Q: The target is a Tat pathway signal protein from Acetobacteraceae.

Target sequence: MTAAMRDDRHRSASRRPWSGVILGAGLAAALAGAARAEAPPPLQLELNRLEPMAGTAEGCRIWLVLGNDAEGAAPVGTLRLDLVMFGTDGQVARRAAVELGPVGAGRTVVRLFDLAGLACDRLGRMLVNDVLACKVGGQDQPDCAERLRPASRTGIRFGL

Starting nanobody, numbered sequentially along its chain: QVQLQESGGGLVQPGGSLRLSCAASGSTSGIIQTGWYRQDPGKGRELVALIFSGGYKYYAGSVKGRFTISRDNAKNTVYLEMSSLKPEDTAVYYCNAVKILPGAKTKRFWGQGTQVTVSS

All structures and outcomes here come from computation rather than experiment.

Would glutamine in place of the binder's Ser53 improve predicted binding?

A: No, it is a predicted setback. In CDR2, Ser53 hydrogen-bonds to the target's Glu46 and rests against its Arg153. With glutamine, no reliable binding pose emerges, perhaps because the longer side chain does not fit.

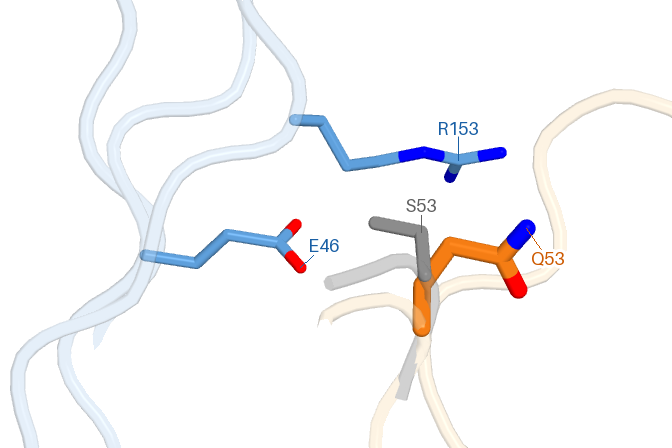
Glutamine (new side chain, orange) in place of Ser53 (old, gray), with target residues Glu46 and Arg153 in blue. Each close-up shows one of several predicted models, with close polar atoms joined by dashes; a bond that most other predictions lack is treated as absent in the text.

Q: Could tryptophan in place of the binder's Ala104 boost predicted affinity?

A: No, it is predicted to reduce binding. This CDR3 alanine nestles against the target's Val110 and Leu112. The variant cannot be placed with confidence, suggesting too little room for a bulky ring.

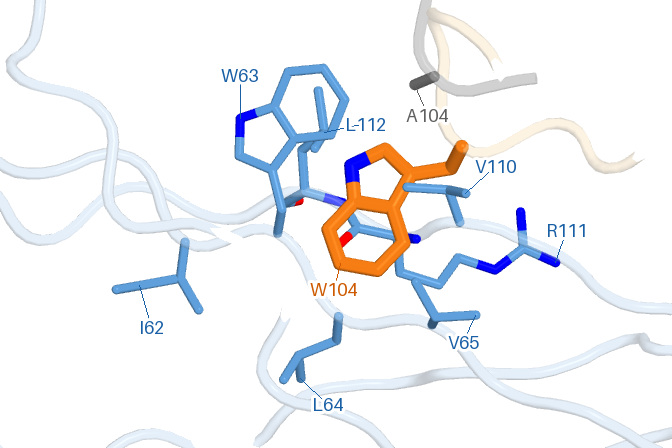
Tryptophan in place of Ala104, overlaid on the parent's pose near target Trp63, Val110 and Leu112.

Q: Is the binder improved by glycine in place of its Thr106?

A: It appears not; modelled binding worsens. Thr106, in CDR3, hydrogen-bonds to the backbone of the target's Thr108. Glycine leaves the pose uncertain, possibly by removing that anchor and loosening the loop.

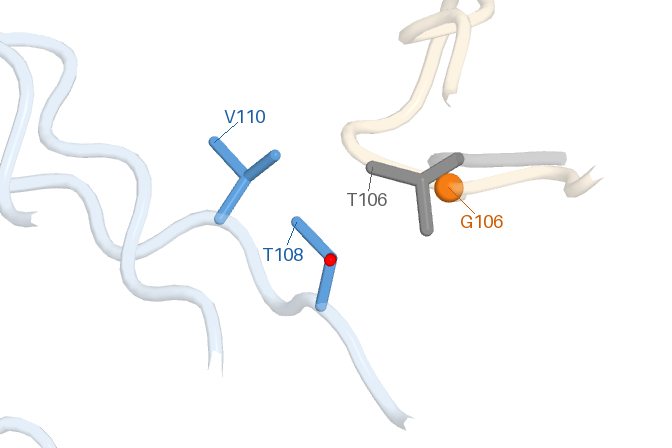
Glycine in place of Thr106, overlaid on the parent's pose near target Thr108 and Val110.

Q: Tell me whether glutamate in place of the binder's Ile31 affects binding.

A: It doesn't appear to in the predictions. This CDR1 isoleucine only grazes the target's Arg153. Glutamate gains a backbone hydrogen bond to it, with no evident benefit, so the starting design remains the parent.

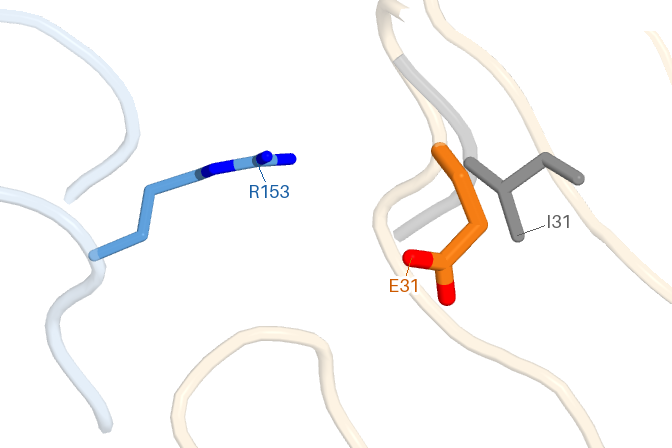
Glutamate in place of Ile31, beside target Arg153.

Q: Is weaker binding predicted with glutamine in place of the binder's Ile100?

A: Yes, weaker binding is predicted. Ile100, in CDR3, merely brushes the target's Asn48 and Val65, yet the variant has no dependable pose. Such light contacts do not explain the loss.

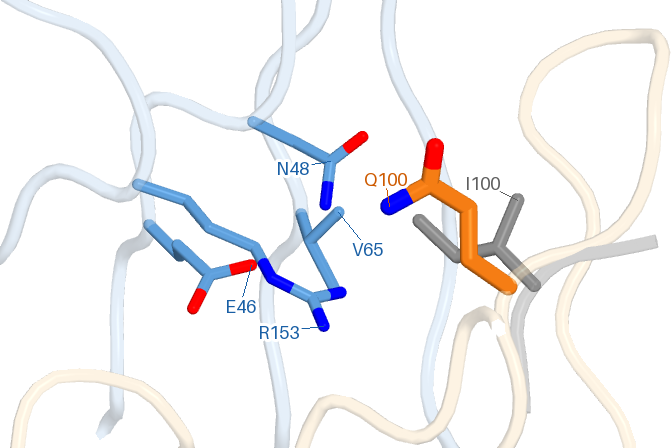
Glutamine in place of Ile100, overlaid on the parent's pose near target Asn48 and Val65.

Q: Would leucine in place of the binder's Ile32 improve on the parent?

A: No, it is predicted to be a lateral change and is not kept. Ile32, in CDR1, sits against the target's Val65. Leucine only skims that valine and its neighbours, and the binder's Ser53 stops packing against the target's Arg153.

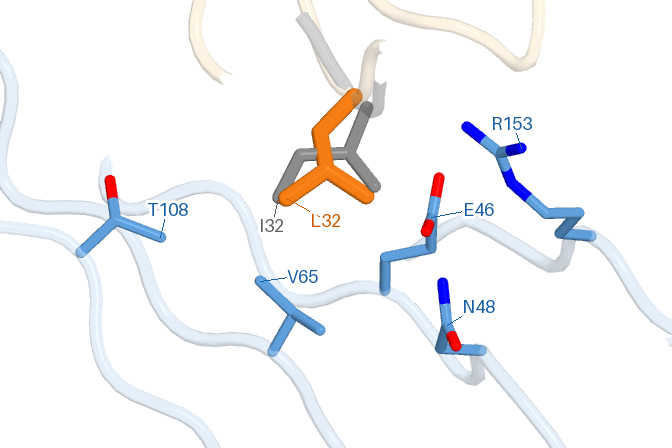
Leucine in place of Ile32, among target Glu46, Asn48, Val65, Thr108 and Arg153.

Q: Could asparagine in place of the binder's Arg108 strengthen predicted binding?

A: No, it is expected to weaken it. This CDR3 arginine forms a salt bridge with the target's Asp69 and hydrogen-bonds to the backbone of its Gly106. Short, neutral asparagine probably cannot stand in, and the pose becomes unreliable.

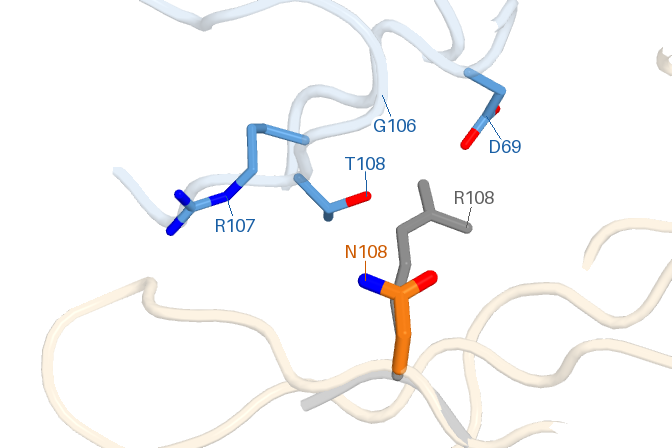
Asparagine in place of Arg108, overlaid on the parent's pose near target Asp69 and Gly106.

Q: Is the binder improved by threonine in place of its Ile32?

A: It appears not; predicted binding worsens, with no convincing pose. Threonine brings a hydroxyl to where isoleucine meets the target's Val65, a contact that may need a nonpolar partner.

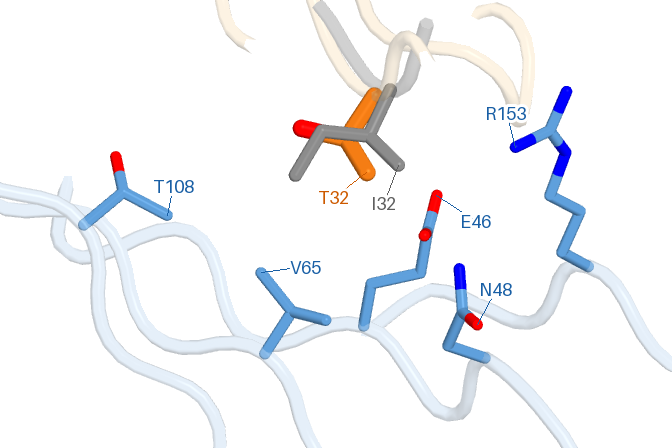
Threonine in place of Ile32, overlaid on the parent's pose near target Asn48, Val65 and Thr108.

Q: Tell me whether valine in place of the binder's Leu50 affects binding.

A: It seems to: computed binding weakens. Leu50, in CDR2, lies against the target's Asp69. Valine may be too short to reach it, though the variant's placement is too uncertain to tell.

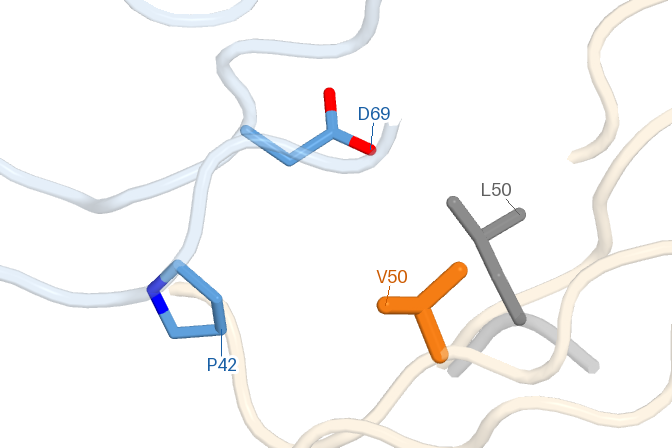
Valine in place of Leu50, with target Pro42 and Asp69.

Q: Would one expect a binder with serine in place of Ala104 to bind less well than the parent?

A: Yes, weaker binding is expected, and no clear pose emerges. Serine's hydroxyl probably suits the target's greasy Val110 and Leu112 poorly. Together with the tryptophan trial, this suggests a need for something both small and nonpolar.

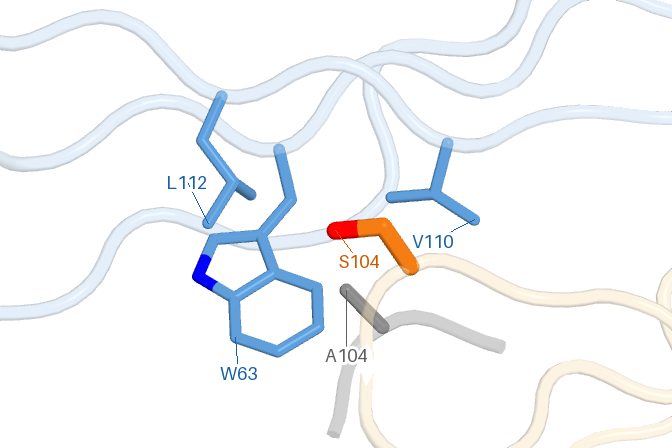
Serine in place of Ala104, overlaid on the parent's pose near target Trp63, Val110 and Leu112.

Q: Would swapping the parent for a variant with valine in place of Ile32 give a better binder?

A: Yes, a large predicted improvement, and this becomes the parent. Valine keeps the contact with the target's Val65, while the binder's Tyr58 gains packing against the target's Glu71. Valine is shaped like threonine but lacks the hydroxyl, so a compact, nonpolar side chain seems preferred. The contacts alone do not explain so large a gain.

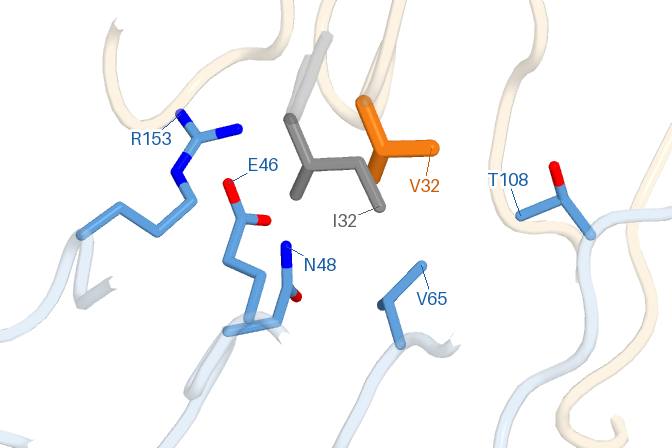
Valine in place of Ile32, among target Glu46, Asn48, Val65, Thr108 and Arg153.

Q: Could aspartate in place of the binder's Gly30 boost modelled affinity?

A: Yes, it is predicted to, and it joins Val32 in the parent. This CDR1 glycine has no steady contact with the target, whereas aspartate forms a salt bridge with the target's Arg49. That charge pairing plausibly outweighs the loss of packing between binder Tyr58 and target Glu71.

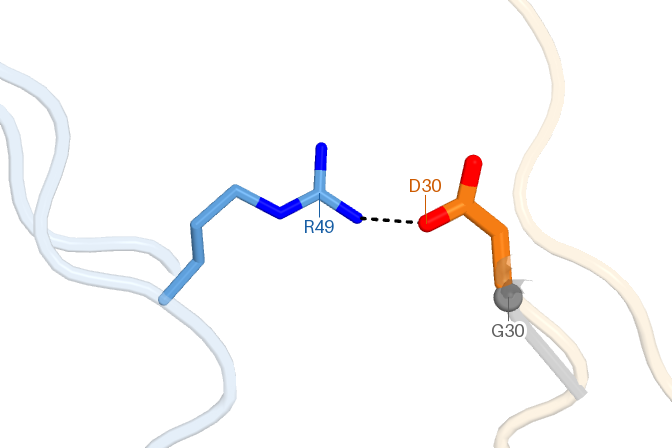
Aspartate in place of Gly30, beside target Arg49.

Q: Is this binder improved by glutamate in place of its Ser53?

A: It appears not; modelled binding worsens greatly. Glutamate forms a salt bridge with the target's Arg153, but the pose shifts, and the hydrogen bonds from binder Ser53 and Gly54 to target Glu46 disappear. New contacts elsewhere do not compensate. As with glutamine, length may be the problem, here compounded by a negative charge beside Glu46.

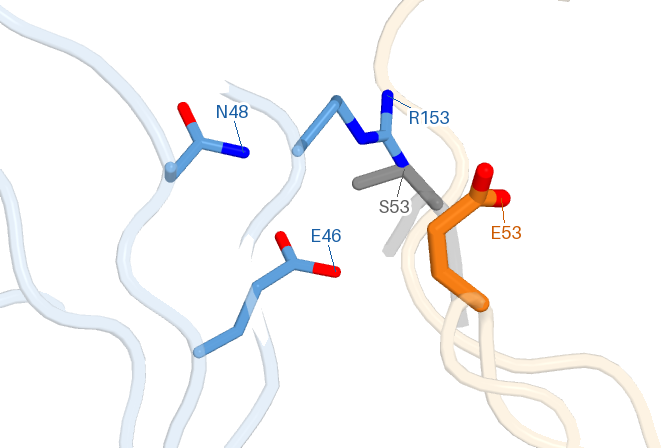
Glutamate in place of Ser53, with target Glu46, Asn48 and Arg153.

Q: Tell me whether leucine in place of the binder's Thr106 affects binding.

A: It seems to: predicted binding weakens sharply. Leucine lies along the target's Thr108, Val109 and Val110 but gives up the hydrogen bond to the Thr108 backbone, and the binder's Val98 loses its packing there. Binder Ile31 and Tyr56 gain hydrogen bonds, to little avail. Since glycine also fares worse, threonine's hydroxyl probably matters.

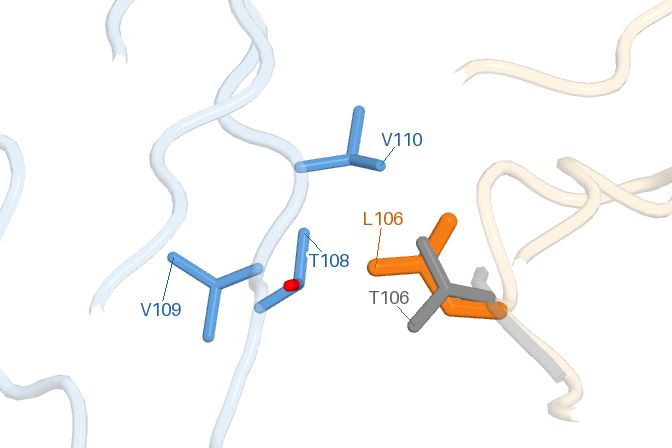
Leucine in place of Thr106, with the parent overlaid on the new pose near target Thr108, Val109 and Val110.

Q: Is weaker binding expected with serine in place of the binder's Gly54?

A: Yes, weaker binding is predicted. The backbone of this CDR2 glycine hydrogen-bonds to the target's Glu46. Serine loses that bond and makes only glancing contact with target Gln44, Glu46 and Ala151. The loop may need glycine's small size or flexibility here.

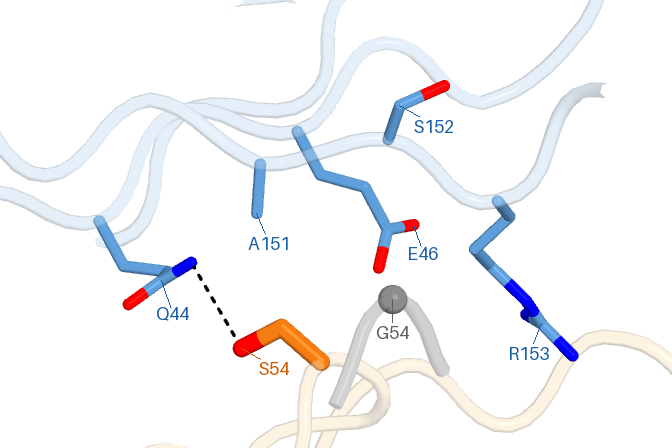
Serine in place of Gly54, near target Gln44, Glu46 and Ala151.

Q: Would isoleucine in place of the binder's Leu50 improve on the parent?

A: No, the prediction is a lateral change, so leucine stays. Both rest against the target's Asp69. Given the valine trial, size seems to matter more here than branching.

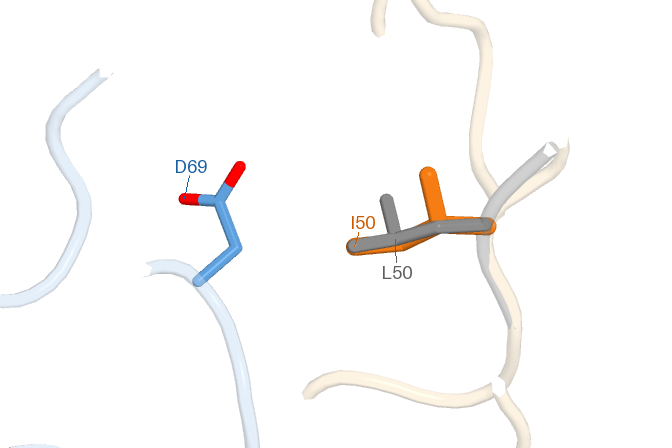
Isoleucine in place of Leu50, beside target Asp69.

Q: Could threonine in place of the binder's Phe52 strengthen modelled binding?

A: Yes, it is predicted to, and the substitution is kept. Either side chain at this CDR2 position packs against the target's Gln44. With threonine, the binder's Gln33 switches a hydrogen bond from target Thr108 to Gln44, binder Leu47 moves from target Ala70 to Asp69, and binder Thr106 adds packing against target Thr108. Removing the ring may let these neighbours settle more favorably.

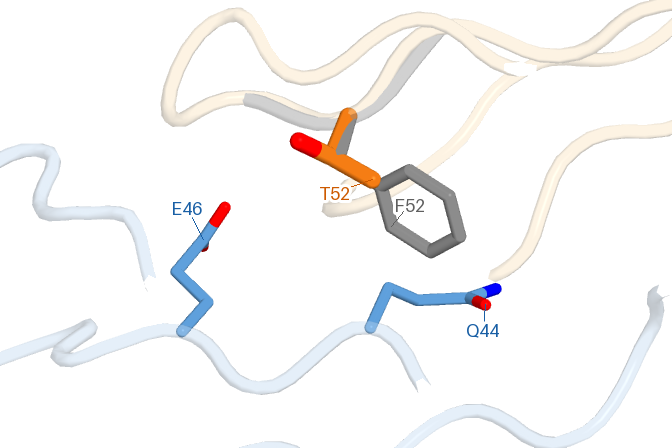
Threonine in place of Phe52, with target Gln44 and Glu46.

Q: Which design is best overall?

A: The one carrying Asp30, Val32 and Thr52. It is predicted to bind far better than the starting nanobody, with a confidently modelled interface.

Its sequence: QVQLQESGGGLVQPGGSLRLSCAASGSTSDIVQTGWYRQDPGKGRELVALITSGGYKYYAGSVKGRFTISRDNAKNTVYLEMSSLKPEDTAVYYCNAVKILPGAKTKRFWGQGTQVTVSS

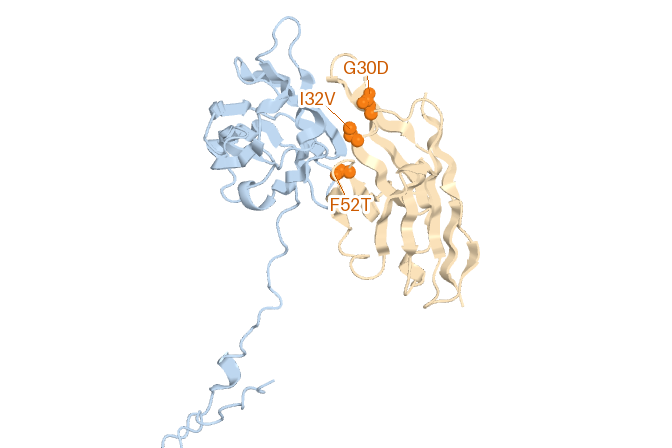
The whole final complex, with the target pale blue, the binder pale orange and the substituted side chains Asp30, Val32 and Thr52 as orange spheres.

Q: What does this target want from a binder?

A: The predictions favor complementary charges and closely fitted hydrogen bonds. Binder Asp30 pairs with target Arg49, and binder Arg108 with target Asp69, which also takes hydrogen bonds from the binder's Gln33 and Tyr37. The binder's small Ser53 and Gly54 hold target Glu46, while its Thr106 bonds to the backbone of target Thr108.

For packing, they favor modest side chains on the binder: valine at 32, alanine at 104 against target Trp63, Val110 and Leu112, threonine at 52 against target Gln44, and leucine or isoleucine at 50.

They disfavor polar substitutions at binder positions 32, 100 and 104, extra bulk at 53, 54 and 104, a smaller residue at 50, and giving up Thr106 or Arg108. A new salt bridge or broader packing appears to be a poor trade when it costs the hydrogen bonds to the target's Glu46 or Thr108 backbone.